A binder for this HPr family phosphocarrier protein from Eubacteriales has to solve a problem of mixed chemistry. The site is largely helical, and it sets methionine, isoleucine and leucine side chains among small serines and charged arginines. A partner must cover the nonpolar surface while accommodating the polar groups beside it. All structures and outcomes here are computed rather than measured, so the predicted effects on binding may be mistaken.

The target sequence is: MIKTQVDLRNHNIIGRERAALIASTASRFQSTLTLERDGIVLNLKSMIGLLSQTIPKDGQIWVVADGVDEKDATEAVMKVLQL

The starting antibody Fv is: VH: EVQLVESGGGLIQPGGSLRLSCVVSGFTISSYIMSWIRQAPGKGLEWVSVIHIDGYTEYADSVKGRFTISRDSSQNTLYLQMNSLRAEDTAVYYCARKAGSRLAWGQGTLVTVSS VL: DIQMTQSPSPLSASVGDRVTITCQASQDILIYLNWYQQKPGKAPKLLIHDADKLEAGVPSRFSGSGSGTDFTFTISSLQPEDIATYYCQQDLWVRVTFGGGTKVEIK

Here is the predicted structure of the unmutated complex.
């Protein structure tokens, strides 16, 4: 399991195209991939989940990857989250 | 052992409807992003539609409002409902599974829309 | 949508020639570019994924390179069985897009 802090304060809204990029990137990997804040867990492979969430302007946000490809999954998802 | 088999193509008049099926084996359909891709005779490849793992759907502008992608996990089958067909929809339709960086393809089924 | 510009099309070469096909993406697609071979009446066959990774069972005369927006596919020594149409495909965005194809013919 890898847990990596991410700063999303410059990304106020996850629109359809950005959600599709994140979800399709996450879906490349067998690892579970979540975005976590204060006990709230968002599945990074879920379009519906990504479109329904407001990215917080403050607080600590974590990408959590767990599986056989967790290192590659973390690297790929961190790149597209910062786009 | 991964197989994708398309069916349901045929000859139809403009304005008609067809339902394409893609029966898959060797994997669980709901675990992967699934797509329809088409190729008009003598032309290149064009993305048509996708269904995400959670069931969210997307469509090319040329088919939006006329085509519906769906799946049935109990039958391990992907569908494309095509309504209000036009001559420009004439193509071989391929079912594709996105796995990592790869697309796995079916053999295709021909749809011909002609008066 | 990401536009994929593929050249040349068509291409004629002799058996044994080095064949080079280029593909340019309208936006940065990192390394997520695939190359397919398609013969008449058949589905596209994946040859190379992630710009430079050869699929199992694909002859070593096929290779790929590039990243970002500019990608190259090479057949080091063209064989008669390599007559086909070759497509590039971006795979970063879920709305996958394809190059226009390069039909490779023997002179």
């Amino acid at each position: 399991m890898i847990k990596t802090q991410v700063d999303l304060r410059n990304h106020n809204i996850i629109g359809r195209e950005r959600a599709a990029l994140i979800a399709s990137t996450a879906s490349r990997f067998q690892s579970t991939l979540t975005l976590e804040r204060d006990g709230i867990v968002l599945n990074l492979k879920s379009m519906i989940g990504l479109l329904s969430q407001t990215i917080p302007k403050d607080g600590q946000i974590w990408v959590v990857a767990d599986g056989v490809d967790e290192k590659d999954a973390t690297e790929a998802v961190m790149k597209v989250l910062q786009l | 052992e991964v197989q994708l088999v398309e069916s349901g193509g045929g000859l139809i008049q403009p304005g008609g409807s067809l339902r394409l099926s893609c029966v898959v084996s060797g994997f669980t359909i709901s675990s992967y992003i699934m797509s329809w891709i088409r190729q008009a005779p003598g032309k290149g490849l064009e993305w048509v539609s996708v269904i995400h793992i959670d069931g969210y759907t997307e469509y090319a502008d040329s088919v939006k409002g006329r085509f519906t992608i769906s799946r049935d996990s109990s039958q391990n089958t992907l569908y494309l409902q095509m309504n209000s067909l036009r001559a420009e929809d004439t193509a071989v339709y391929y079912c594709a599974r996105k796995a990592g960086s790869r697309l796995a393809w079916g053999q295709g089924t021909l749809v011909t829309v002609s008066s | 949508d990401i536009q994929m510009t593929q050249s040349p099309s068509p291409l004629s070469a002799s058996v044994g020639d080095r064949v080079t096909i280029t593909c340019q993406a309208s936006q940065d697609i990192l390394i997520y570019l695939n190359w397919y071979q398609q013969k008449p009446g058949k589905a596209p066959k994946l040859l190379i994924h992630d710009a430079d990774k050869l699929e199992a069972g694909v002859p070593s005369r096929f290779s790929g390179s590039g990243s970002g927006t500019d990608f190259t596919f090479t057949i080091s020594s063209l064989q008669p069985e390599d007559i086909a149409t070759y497509y590039c495909q971006q795979d970063l965005w879920v709305r996958v897009t394809f190059g226009g194809g390069t039909k490779v013919e023997i002179k």

Numbering runs sequentially along each chain. Binder residues are marked heavy or light, and unmarked residues belong to the target. Each mutant is built on and compared with the reference, the best design so far, which is initially the starting Fv.

Heavy I33P + heavy Y56T + light L92F + light W93Y is predicted to destabilize the complex severely. In the reference, heavy I33 rests on S24 and S27, heavy Y56 covers M47, I48 and L51, light L92 touches L21, and light W93 spans E17 and L21. The mutant has no reliable docked structure. Reshaping so much of the packing at once may be the cause, but no individual mutation can be blamed.

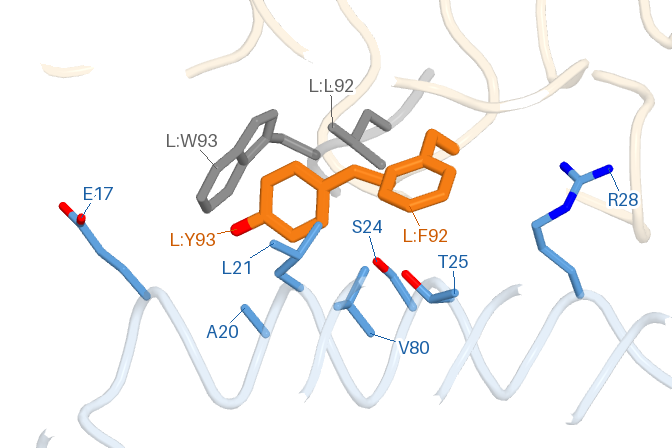
Light L92F and light W93Y near E17, L21 and S24, with old side chains gray, new ones orange and target residues blue. In every panel, a dashed line is a polar contact in that particular model; the text counts only contacts that most of the models share.

Heavy I33V + heavy Y56V + heavy G100K + light D91H is a far poorer predicted binder, with no dependable binding geometry. The valines shrink side chains that lay against S24 and S27 and against the nonpolar M47 patch. The other mutations remove the salt bridge from light D91 to R28 and put a lysine where heavy G100 grazed that arginine, plausibly exchanging attraction for repulsion.

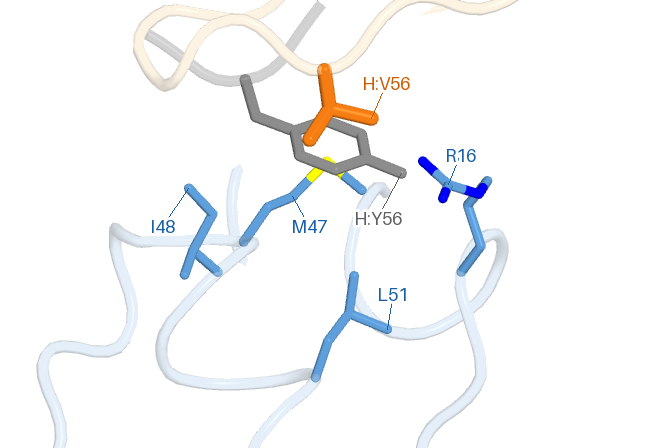
Heavy Y56V beside R16, M47, I48 and L51.

Heavy H52Y + light D91I + light L92F + light R95K underperforms badly in silico and cannot be placed on the target with confidence. Larger rings replace heavy H52, against A20 and M47, and light L92, against L21. Lysine preserves the positive charge near R16, while isoleucine cannot pair with R28 as aspartate did. Crowding and the lost salt bridge are both possible causes.

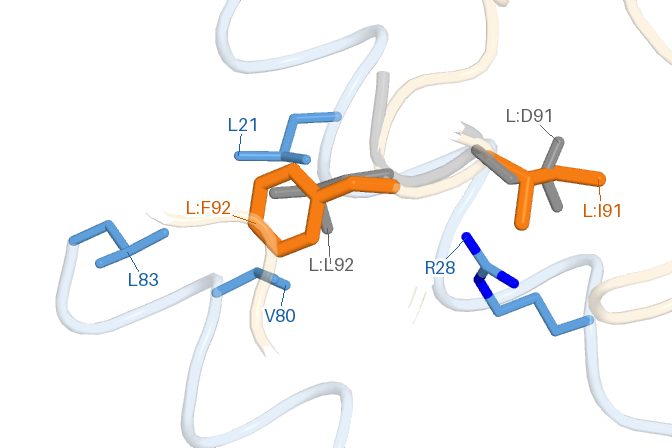
Light L92F and light D91I near L21 and R28, superimposed on the reference pose.

Heavy G100L + light Y32N is predicted to impair binding greatly, and its docking is uncertain. Both positions border R28. Leucine adds bulk where glycine had almost none, and asparagine removes the ring of light Y32 that lay against the arginine. An aromatic face suits the flat guanidinium group, so either change could spoil its surroundings.

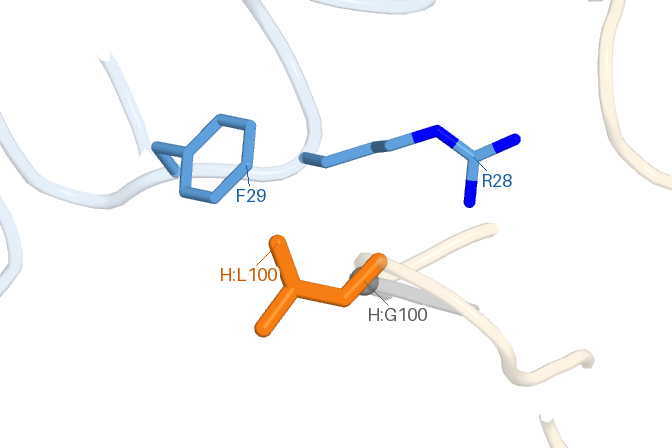
Heavy G100L near R28 and F29, overlaid on the reference pose.

Heavy K98R + light I31K is predicted to stabilize the complex and becomes the reference. The heavy-chain lysine offered only a like charge near R28. Arginine retains that charge, but its longer reach and extra donors go with new hydrogen bonds to the side chain and backbone of S24. Light position 31 has no persistent contact before or after, so the arginine is the likelier contributor, although it is not tested alone.

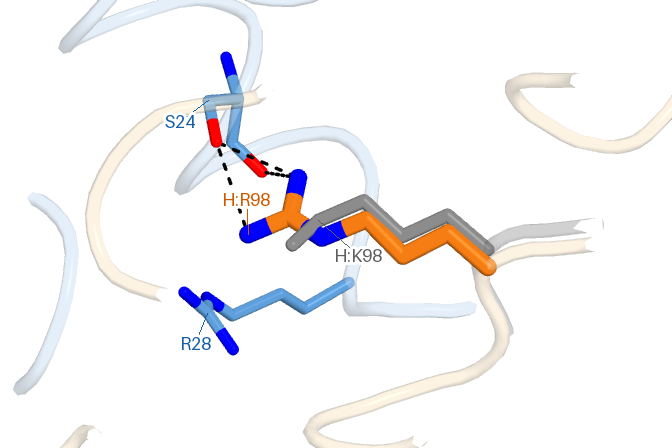
Heavy K98R with S24 and R28.

Heavy Y56R + heavy R98G + heavy G100A + light D91M underperforms by a wide margin in silico, yielding no trustworthy complex. It puts a charge on the M47 patch, deletes the side chain bonded to S24 and removes the carboxylate paired with R28. It also adds a methyl group at heavy G100, whose backbone bonds to R28 in this reference. These effects cannot be separated.

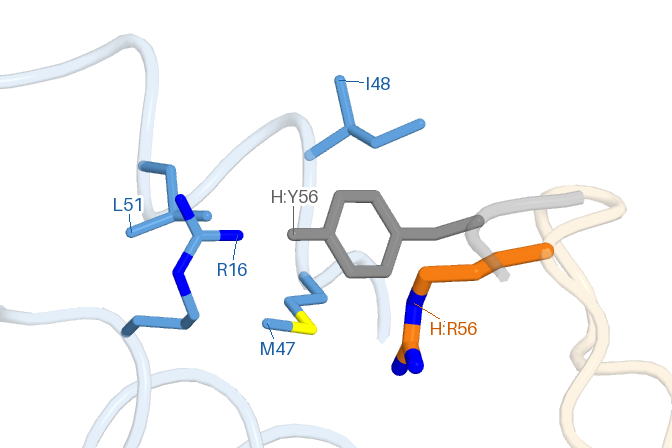
Heavy Y56R facing R16, M47, I48 and L51.

Heavy Y56F + light D91N is a poorer predicted binder. Phenylalanine maintains the packing on M47, I48 and L51 and also reaches R16. Neutral asparagine keeps the backbone hydrogen bond to R28 but forfeits the salt bridge. The missing charge is the more evident explanation, though the tyrosine hydroxyl is lost in the same step.

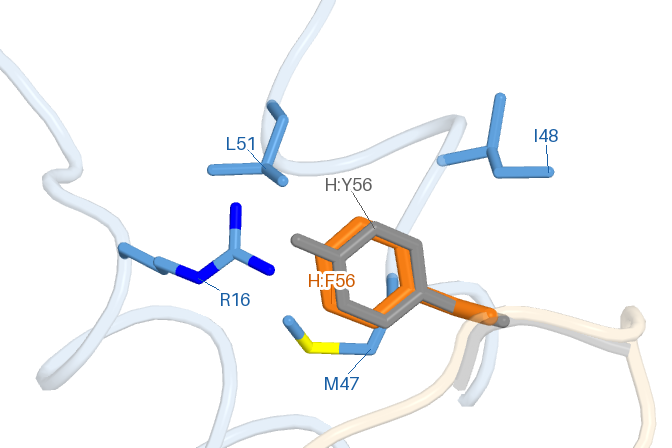
Heavy Y56F among R16, M47, I48 and L51.

Light Y32F alone is predicted to destabilize the complex. The ring still lies on R28 and now touches A76. Elsewhere, light D50 gains a salt bridge to R28 and light V94 a backbone hydrogen bond to S24, while heavy D54 loses its packing on S46. The comparison favors keeping the hydroxyl, but these contacts do not clearly explain why.

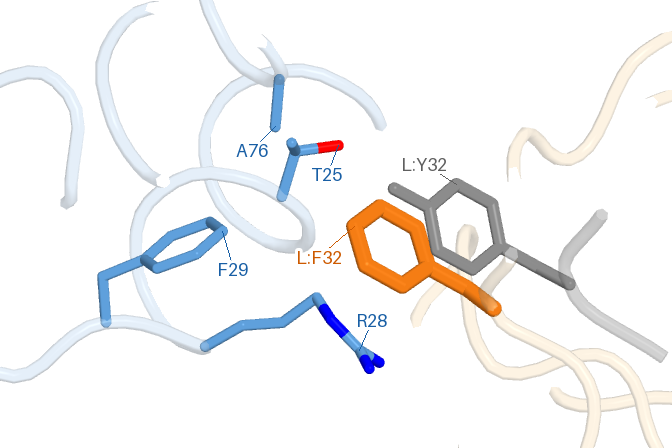
Light Y32F near T25, R28, F29 and A76.

Heavy E58Q + light W93K leaves predicted binding essentially unchanged, and the reference stands. Glutamine gives up the salt bridge to R16 and only brushes A20. Lysine loses the tryptophan's packing on E17 and L21, retaining just a glancing contact with E17. Meanwhile heavy Y56 reaches R16, and light L92 forms a backbone hydrogen bond to R28. Either these gains compensate or the lost contacts contribute little.

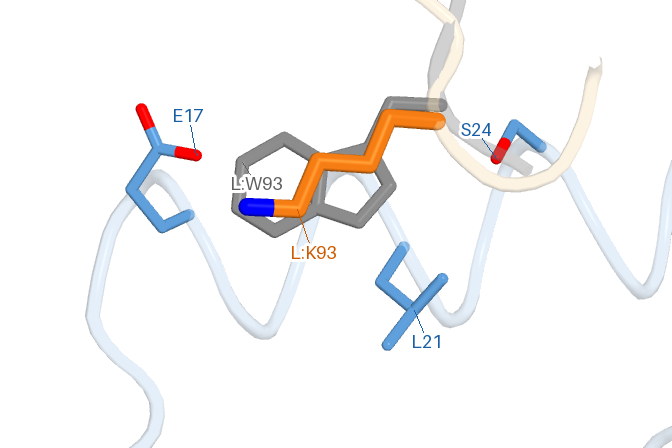
Light W93K near E17, L21 and S24.

Light R95P is predicted to improve binding greatly and is adopted as the reference. The arginine held a positive charge close to R16, whereas proline makes no lasting target contact. Relief of repulsion is the simplest reading, and proline may also stiffen CDR-L3. Light V94 moves its contact from S24 to A20, and heavy R98 now packs against R28. A mutation can thus help without making any contact of its own.

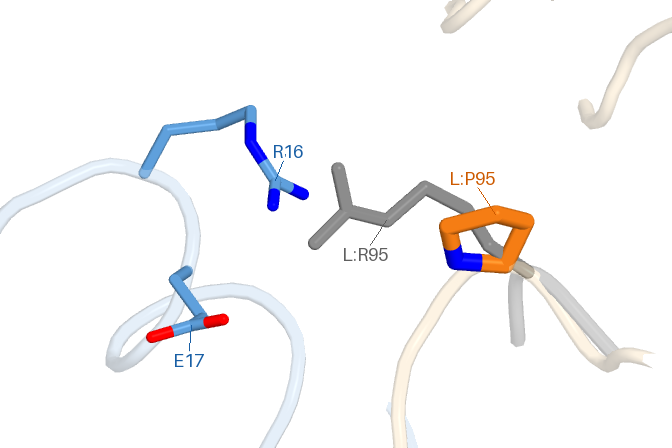
Light R95P near R16 and E17.

Heavy I53R + heavy Y56G + heavy G100T + light Y32R is a much poorer predicted binder, lacking a credible docked arrangement. Arginines replace the isoleucine resting on S27 and the tyrosine beside R28, while threonine adds a branched side chain near R28. Glycine leaves the M47 patch without its aromatic cover. Lost packing and added positive charge could both contribute.

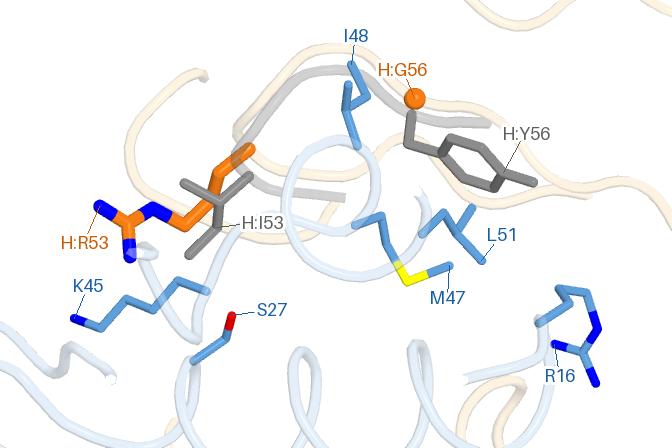
Heavy Y56G and heavy I53R near S27, M47, I48 and L51, laid onto the reference pose.

Heavy D54F by itself is predicted to destabilize the complex profoundly, and no convincing pose remains. The aspartate nestles against S46, M47 and I48, hydrogen bonding to the serine and to the backbone of the other two. A compact carboxylate is well suited to the exposed amide groups at the start of a helix. Phenylalanine cannot accept those bonds and is probably too large for the niche.

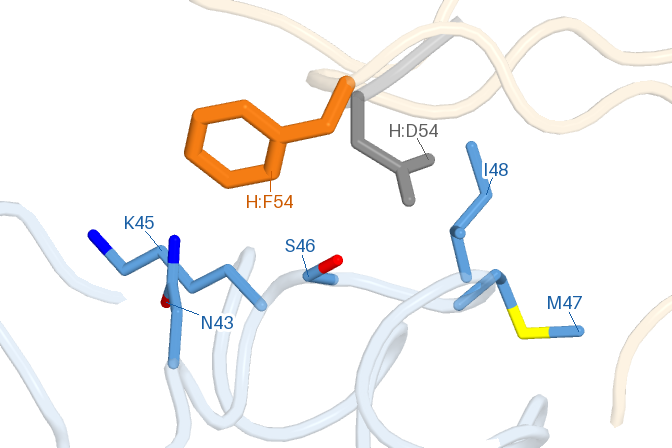
Heavy D54F beside S46, M47 and I48, superimposed on the reference pose.

Light Y32R + light L92R sharply underperforms in silico, with its position on the target unresolved. Cations replace both the ring against R28 and the leucine against L21. The first probably repels the target arginine, and the second is a poor match for a hydrocarbon neighbor.

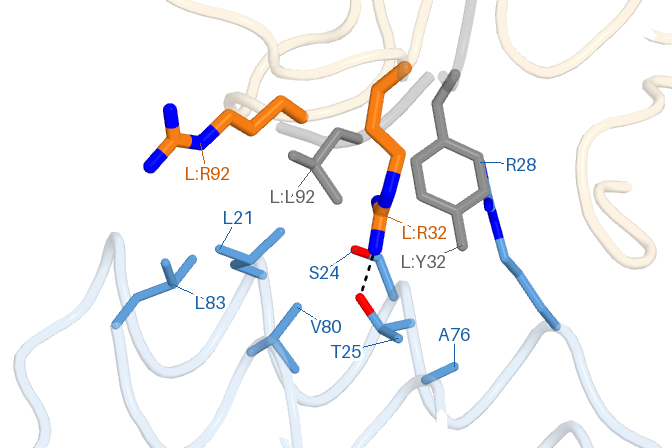
Light Y32R and light L92R near L21, T25 and R28.

Heavy D54N + light L92K is predicted to impair binding severely and gives no reliable complex. Asparagine nearly matches aspartate in size, but loses the charge and trades an acceptor for a donor at the S46 to I48 niche. That niche may require the carboxylate itself, although the lysine introduced beside L21 could also account for the result.

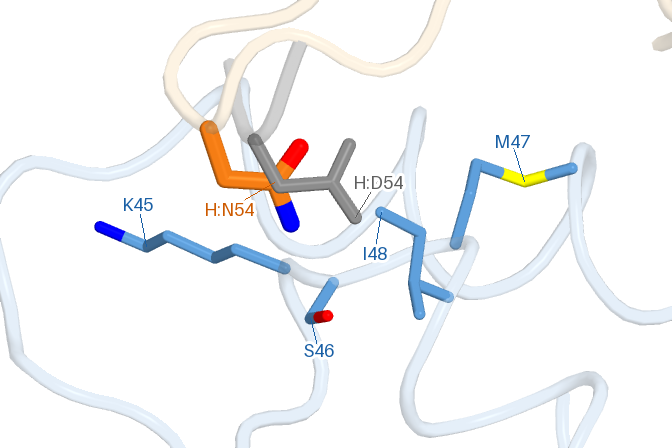
Heavy D54N near S46, M47 and I48, overlaid on the reference pose.

Heavy H52F + light D52T + light E55Q + light V94E is a better predicted binder and takes over as the reference. Where histidine touched only M47 in the preceding reference, phenylalanine also covers A20, A23 and S24, small residues that leave room for a nonpolar ring. Light E94 keeps the valine's contact with A20 and adds S24, while light positions 52 and 55 still make no steady contact. Heavy A99 gains packing on R28, but heavy R98 loses its hold on S24, so those hydrogen bonds appear dispensable here. The phenylalanine is a plausible source of the gain, though it is not isolated.

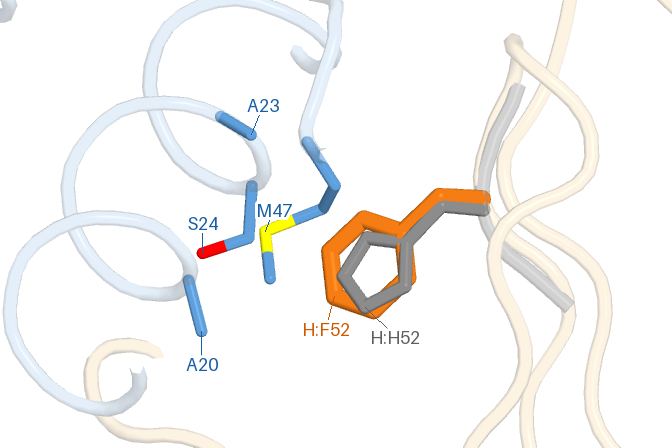
Heavy H52F with A20, A23, S24 and M47.

Heavy F52I + heavy A99L + light Y32I + light D50G is predicted to destabilize the complex markedly, leaving its geometry in doubt. Isoleucines replace the rings over A20 and M47 and beside R28. Leucine enlarges the alanine touching R28, and glycine removes a carboxylate at the fringe of that arginine. Hydrophobicity may be insufficient without the matching shape.

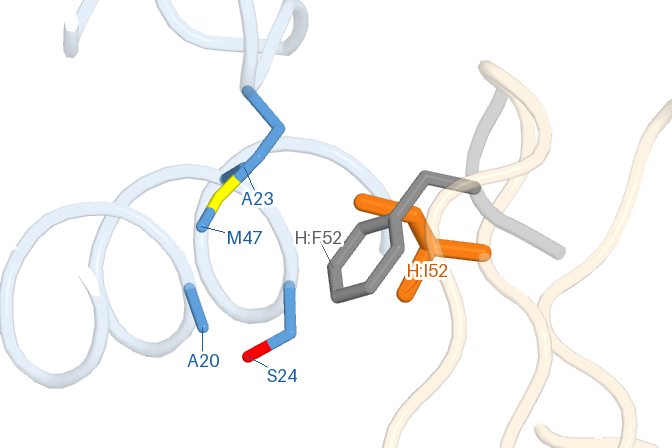
Heavy F52I near A20, A23, S24 and M47.

Heavy F52T + heavy I53L + heavy G100V + light L92F heavily underperforms in silico and finds no dependable pose. Threonine is too short to reproduce the ring's coverage from A20 to M47, and leucine alters the branching against S27. Valine and phenylalanine add bulk near R28 and L21, respectively. A gap in one place and crowding in others is a reasonable but unproven explanation.

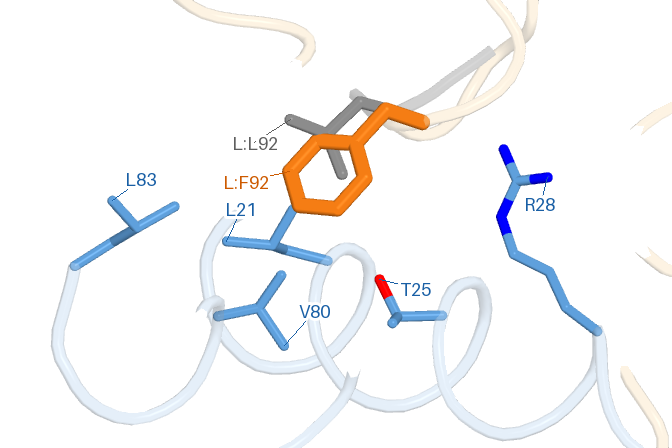
Light L92F near L21, T25 and R28, laid onto the reference pose.

The best design carries heavy H52F + heavy K98R + light I31K + light D52T + light E55Q + light V94E + light R95P. It has a confidently modelled interface and is a far better predicted binder than the starting Fv.

Its sequence is: VH: EVQLVESGGGLIQPGGSLRLSCVVSGFTISSYIMSWIRQAPGKGLEWVSVIFIDGYTEYADSVKGRFTISRDSSQNTLYLQMNSLRAEDTAVYYCARRAGSRLAWGQGTLVTVSS VL: DIQMTQSPSPLSASVGDRVTITCQASQDILKYLNWYQQKPGKAPKLLIHDATKLQAGVPSRFSGSGSGTDFTFTISSLQPEDIATYYCQQDLWEPVTFGGGTKVEIK

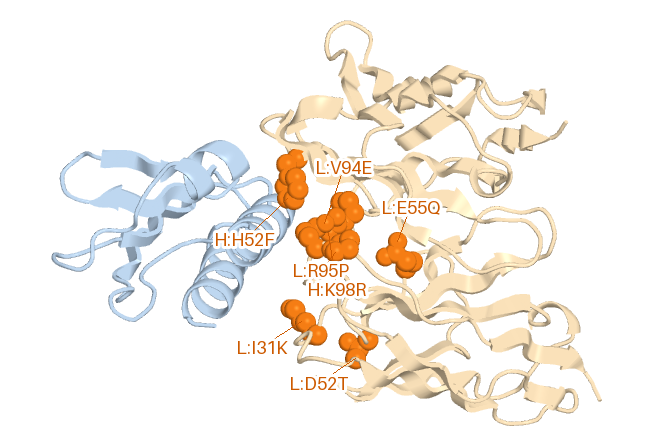
The final complex, with the target pale blue, the binder pale orange and side chains that differ from the start as orange spheres.

The predictions favor an interface built around the S46 to I48 niche and R28. The niche calls for a small acceptor, aspartate at heavy 54, flanked by aromatic rings at heavy 52, over A20 to S24 and M47, and at heavy 56, over M47, I48 and L51. R28 is best served by tyrosine at light 32, a carboxylate at light 91 and probably glycine at heavy 100. Aliphatic side chains at heavy 33, heavy 53 and light 92 complete the packing on S24, S27 and L21, although the evidence for them, as for the glycine, comes only from combined mutations. Heavy 58 and light 93 appear more tolerant.

Near R16, the predictions strongly prefer proline to arginine at light 95. They argue against positive charge there, against bulk at heavy 54, and against stripping rings or charge complementarity from the surroundings of M47 and R28.